Student: What is the target?

Tutor: It is an SCP domain-containing protein from the nematode Angiostrongylus. The site is a mostly helical surface bordered by loops, with aromatic, aliphatic and charged side chains.

Student: Here is the target sequence: MFRIAMTVFCCALLQSSECNGGFKKPFGCQGSAISDQTRDDVLSFFNFIRARVALGQYREFGLSSASDMNKLRWDCDLEAVAKGSVLDCPERASFSASTNAVNFNYYGPYMAEEVLRSPITASMWKWIGIANAGWPADNVFNGNEALRSFANMISANATAAGCYSATCKDRASSACFFSQPEVQVGTLVYSSGNPCGNAGQCTSPKSGLCENGLCVIAV

And the starting design, a 69-residue minibinder: SKPKQRLKIFSEFALENFEDEDRIIKFLKIMAVKQEEAKEAIELILENFDDLTKDDIAEILQKKIDKLD

Predicted complex (target, then binder):
Amino acid sequence: MFRIAMTVFCCALLQSSECNGGFKKPFGCQGSAISDQTRDDVLSFFNFIRARVALGQYREFGLSSASDMNKLRWDCDLEAVAKGSVLDCPERASFSASTNAVNFNYYGPYMAEEVLRSPITASMWKWIGIANAGWPADNVFNGNEALRSFANMISANATAAGCYSATCKDRASSACFFSQPEVQVGTLVYSSGNPCGNAGQCTSPKSGLCENGLCVIAV
Amino acid sequence: SKPKQRLKIFSEFALENFEDEDRIIKFLKIMAVKQEEAKEAIELILENFDDLTKDDIAEILQKKIDKLD
């Protein structure tokens, strides 16, 4: 059964793209290869997944509810790092200067125009893939590379993401960088527990708000 | 099952995050390219686009999800 969340009221609830009088503010980033609508869609996707995990709505996939799962904001500096990593459509991430977690994807050659028109959106499909080995019950990254991109997306300590894509004729590279470091074997991805607003509270002294099971971190 | 998980998550996001059928359909076209198991259900939606509500689209996708292993 699909559930239609009342996300249509996001402007009244002060979502990640701050709403002012019912109008969304521009993200203010310099990159032109993705639109603000694409930025909002990608950010909404990350927060949709994080919220569903935190609220215990993916237990059938082996994902326990989470305490202290942060809501992501978009970060134009992380977007700029992502832009550098996708320049000239490499098949693999070539940007080695950043310690931030990254989800990277390459499509091509001869990819469908729908993919090439929005490679970052199509890459979200790849990054939600959970391997046949399943999610580790203790929420600790076990080194299964098939889980790395998903683990990066649901890392509780992340507070921001920034993405970019490049299209080069019939191929494309996409990257999202996250505020937290790359997950390593033995790293706790998130703590099982009660989400905020449902018998739980955010433990960060700077967070006074809970939105859909996610801690809103003041910046 | 991975095909079931992916289709379920992506369908739920599209239906919950997008306000109108045109945006849902654009997102579904990307899914059809990426996930063969969803292609038949998505093509049915696309063939009948003008006649379907958001609730109709959700029902078609849920029926497909329920049939996956």

How do we judge a mutant?

Tutor: We compare it with the reference, the best design so far. All structures and binding outcomes here are computer predictions, not measurements.

Student: What does Q5M do in the binder's first helix?

Tutor: It is predicted to boost binding greatly. Glutamine touches only the target's F61, while methionine also reaches I130 and A131. A flexible, nonpolar chain probably suits these hydrophobic loop residues better than an amide. This mutant becomes the reference.

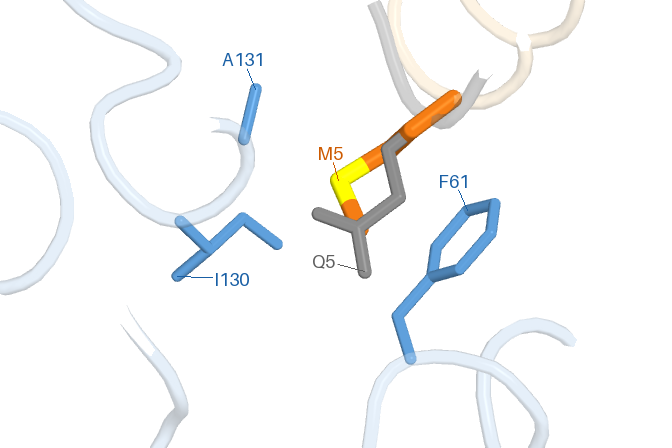
Q5M, with the old side chain gray, the new one orange, and target residues F61, I130 and A131 blue. The close-ups each come from a single predicted structure, whose polar contacts are dashed; only those that persist from model to model count as bonds in the text.

Student: And R23L, in the second helix?

Tutor: That change is predicted to diminish binding sharply. Arginine lies against the target's Q37 and forms a salt bridge with D41. Leucine cannot pair with an acid, a likely cause, though the mutant cannot be placed reliably on the target.

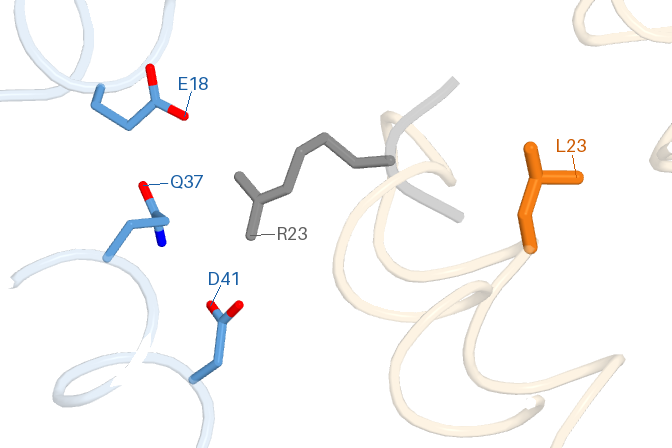
R23L superimposed on the reference pose, near target residues Q37 and D41.

Student: What about F18Q, in the loop between those helices?

Tutor: It is predicted to diminish binding severely. Phenylalanine touches the target's D41; with glutamine, the binder's position is uncertain. The ring may help support the loop, but that is conjecture.

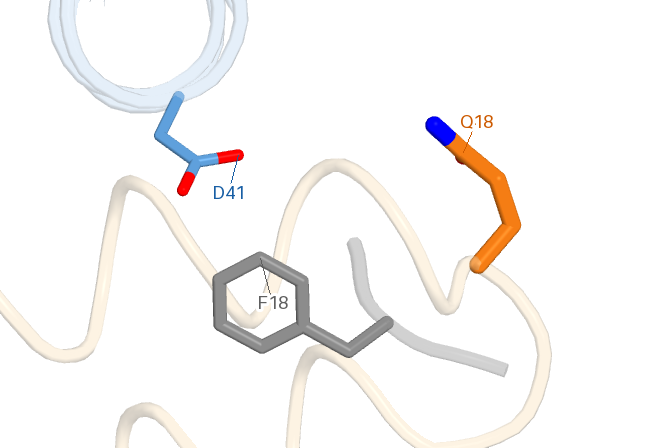
F18Q overlaid on the reference pose beside target residue D41.

Student: How does F10A fare, in the first helix?

Tutor: Predicted binding is about unchanged, so the reference stays. The ring meets the target's F45, M124, W125 and I128, while alanine keeps only W125. New contacts elsewhere, including binder M5 with target F150, may compensate.

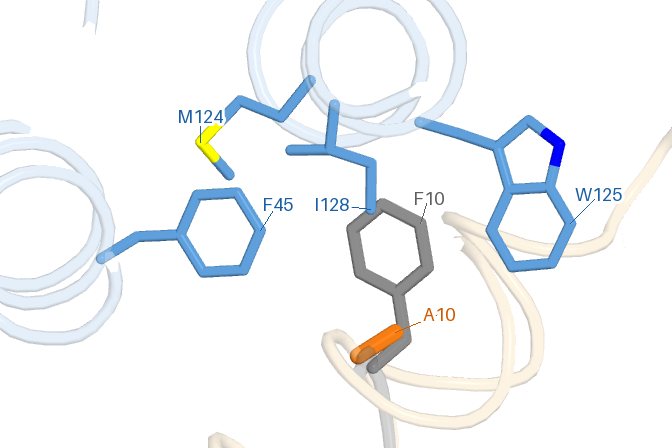
F10A among target residues F45, M124, W125 and I128.

Student: R6E reverses a charge on the same helix. What follows?

Tutor: The reversal is predicted to boost binding. Arginine hydrogen-bonds to the target's backbone at W125 and I128, whereas glutamate rests against W125, I128 and G129. The binder's P3 and L7 also settle onto target W125, and M5 reaches target F150, so better packing may outweigh the lost bonds. The reference now carries Q5M and R6E.

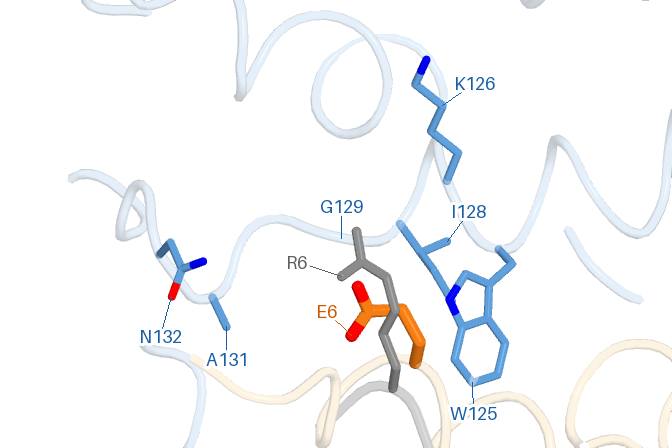
R6E beside target residues W125, I128, G129 and A131.

Student: What does F10K do on that background?

Tutor: Lysine is predicted to diminish binding greatly, leaving no dependable model of the complex. Phenylalanine sits among the target's F45, T121, M124, W125 and I128. Since alanine is tolerated on the earlier reference, burying a charge probably costs more than losing the ring.

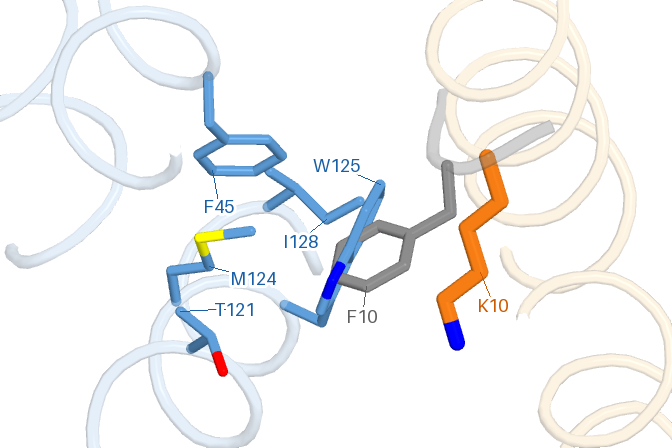
F10K with target residues F45, T121, M124, W125 and I128.

Student: And next door, I9V?

Tutor: This change is predicted to diminish binding markedly. Both side chains touch the target's F45, I49, Y58 and I128, but valine, one carbon smaller, may fill that hydrophobic pocket less well. The binder's P3 and L7 also leave target W125.

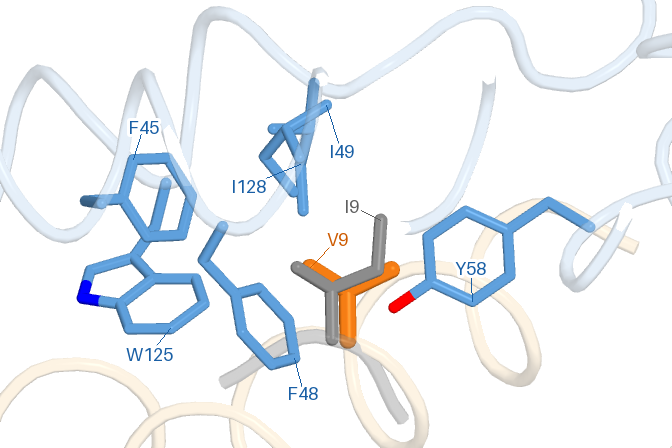
I9V amid target residues F45, I49, Y58 and I128.

Student: What happens with E16A, late in the first helix?

Tutor: It is predicted to diminish binding strongly. Alanine retains glutamate's contact with the target's F48, so the local contacts offer little explanation. Farther away, binder P3 and L7 lose target W125, and binder F10 loses target T121.

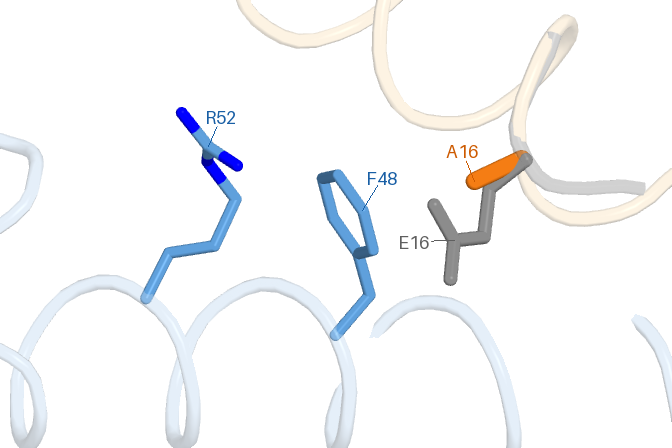
E16A near target residues F48 and R52.

Student: And E16G, at the same position?

Tutor: Predicted binding holds roughly steady, and the reference is kept. Glycine gives up the target's F48 and finds no lasting partner. The glutamate therefore seems dispensable, and losing its charge cannot by itself explain the alanine result.

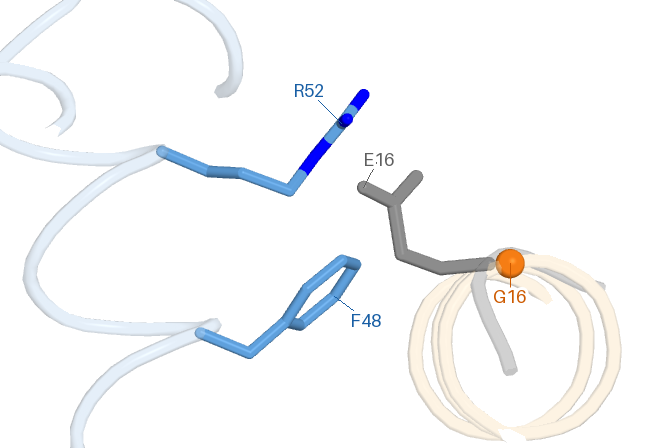
E16G near target residues F48 and R52.

Student: What about K26L, in the second helix?

Tutor: Leucine there is predicted to diminish binding substantially. Lysine forms a salt bridge with the target's D41 and leans on S118, while leucine merely grazes R117. As at binder position 23, a positive charge seems to suit this acidic patch.

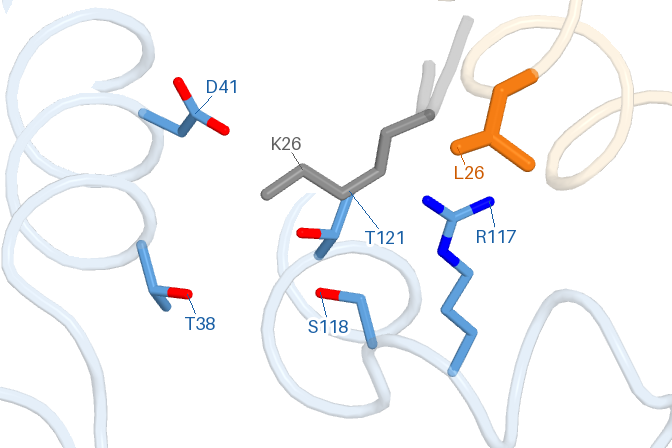
K26L with target residues D41, R117 and S118.

Student: How does D20Y do, in the connecting loop?

Tutor: It is predicted to diminish binding. Aspartate hydrogen-bonds to the target's Q37, although it sits near the like-charged D41. Tyrosine makes no consistent contact, so losing the bond may outweigh any relief from repulsion.

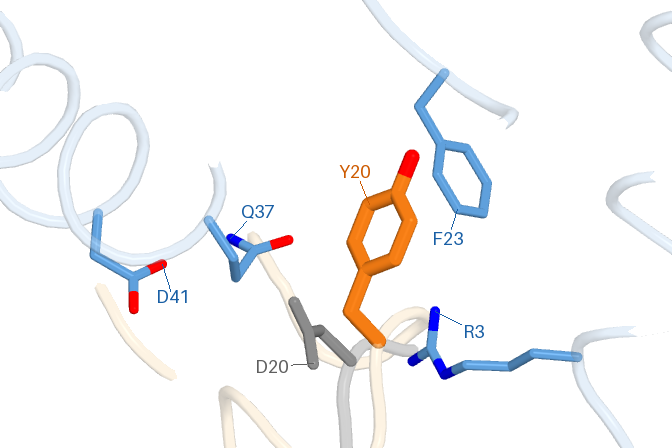
D20Y near target residues Q37 and D41.

Student: And M31F, in the second helix?

Tutor: The swap is predicted to diminish binding sharply. Either residue touches the target's W125, but with phenylalanine, the binder's P3 and E6 lose that tryptophan. Perhaps the rigid ring disturbs packing that methionine accommodates.

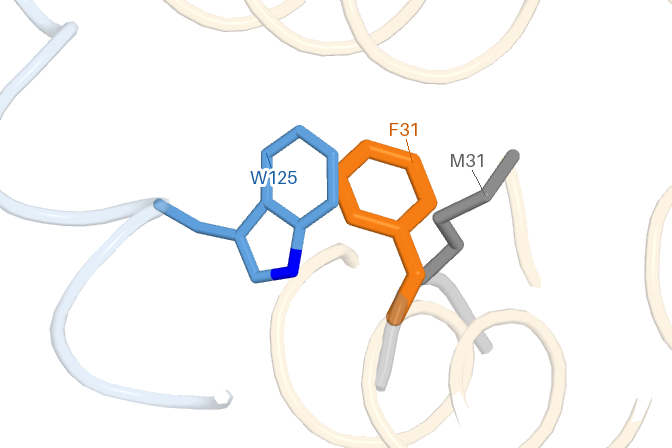
M31F beside target residue W125.

Student: What does F13H do in the first helix?

Tutor: Histidine is predicted to diminish binding greatly. Phenylalanine covers the target's S44, F45 and F48; histidine keeps the aromatic partners but loses S44. Its smaller, more polar ring is probably a poorer match for them.

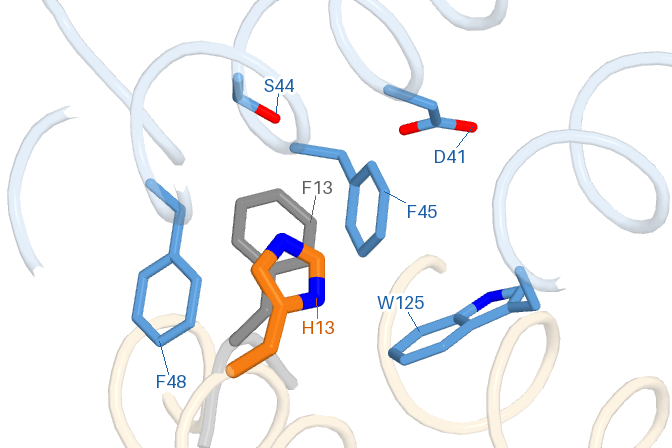
F13H with target residues S44, F45 and F48.

Student: And S1E, at the binder's N-terminus?

Tutor: It is predicted to diminish binding steeply. Serine's backbone hydrogen-bonds to the target's N132, whereas glutamate has no stable partner, and binder P3 and L7 slip off target W125. Since the lost bond comes from the backbone, the change may act by repositioning the terminus.

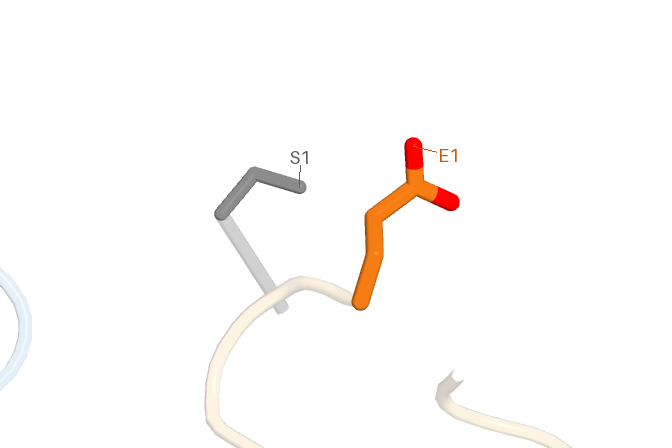
S1E, with the reference binder overlaid on the mutant's pose and no target residue near enough to draw.

Student: What about K34D, at the end of the second helix?

Tutor: This reversal is predicted to diminish binding. Lysine hydrogen-bonds to the target's Y107 and lies against W125. Aspartate keeps W125 and gains a salt bridge with target K126, apparently too little to replace the Y107 bond and packing lost elsewhere.

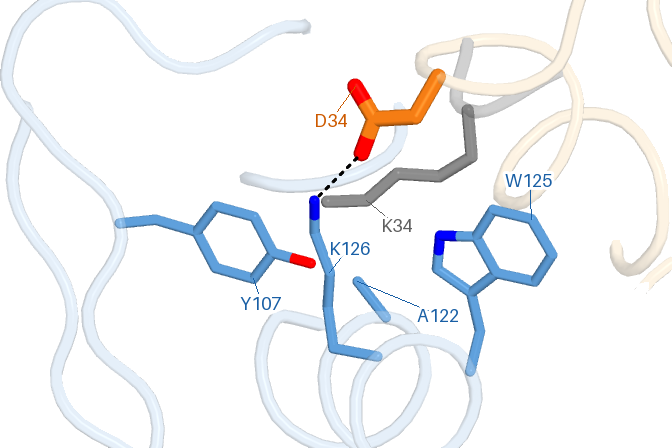
K34D with target residues Y107, W125 and K126.

Student: And K34A?

Tutor: Alanine is predicted to diminish binding severely. It still touches the target's W125 but loses the Y107 bond with no salt bridge in exchange, which may explain why aspartate costs less.

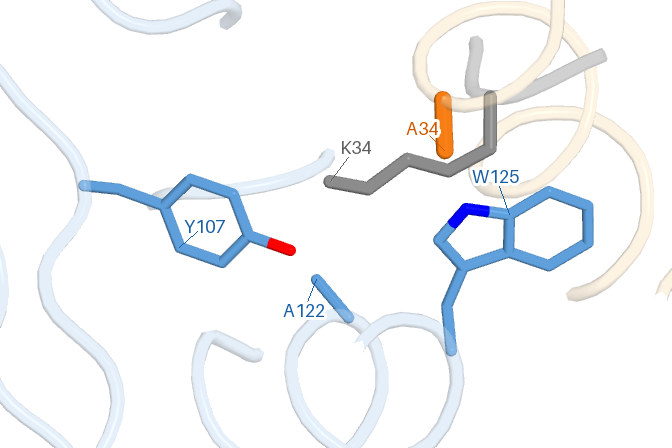
K34A with target residues Y107, A122 and W125.

Student: How does E12N fare, in the first helix?

Tutor: It is predicted to diminish binding strongly. Glutamate forms a salt bridge with the target's R52, hydrogen-bonds to Y58 and touches F48. Asparagine only rests against R52, probably lacking both the charge and the reach.

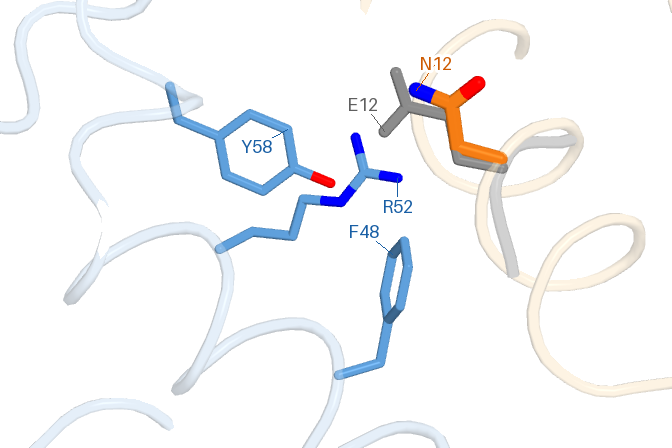
E12N beside target residues F48, R52 and Y58.

Student: Which design comes out best?

Tutor: The one carrying Q5M and R6E, which together are predicted to boost binding greatly over the start. Its modelled interface is confident, and its sequence is: SKPKMELKIFSEFALENFEDEDRIIKFLKIMAVKQEEAKEAIELILENFDDLTKDDIAEILQKKIDKLD

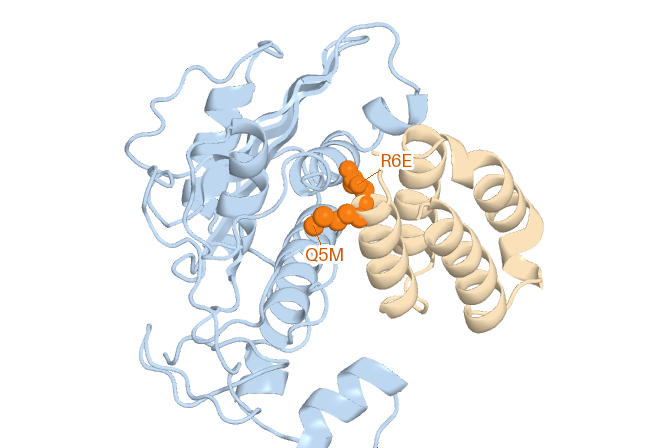
The final complex, with the target pale blue, the binder pale orange, and the Q5M and R6E side chains as orange spheres.

Student: So what does this target want from a binder?

Tutor: The predictions favor a hydrophobic face on the first helix: methionine at 5 for the target's F61, I130 and F150, isoleucine at 9 for the pocket around I49, and phenylalanine at 13 for F45 and F48. Around target W125, they favor glutamate over arginine at binder position 6 and flexible methionine at 31. Many weaker mutants lose the binder's P3 and L7 contacts with that tryptophan, though this may be a symptom rather than a cause.

At the edges, they favor matched polar partners: binder E12 for target R52 and Y58, binder R23 and K26 for target D41, and binder S1, D20 and K34 for target N132, Q37 and Y107, respectively.

They argue against removing those polar groups, burying a charge at binder position 10, shrinking 9, putting a ring at 31, or making 13 or 18 more polar. Position 10 tolerates alanine, while 16 tolerates glycine but not alanine, so contacts alone are an incomplete guide to which side chains can be spared.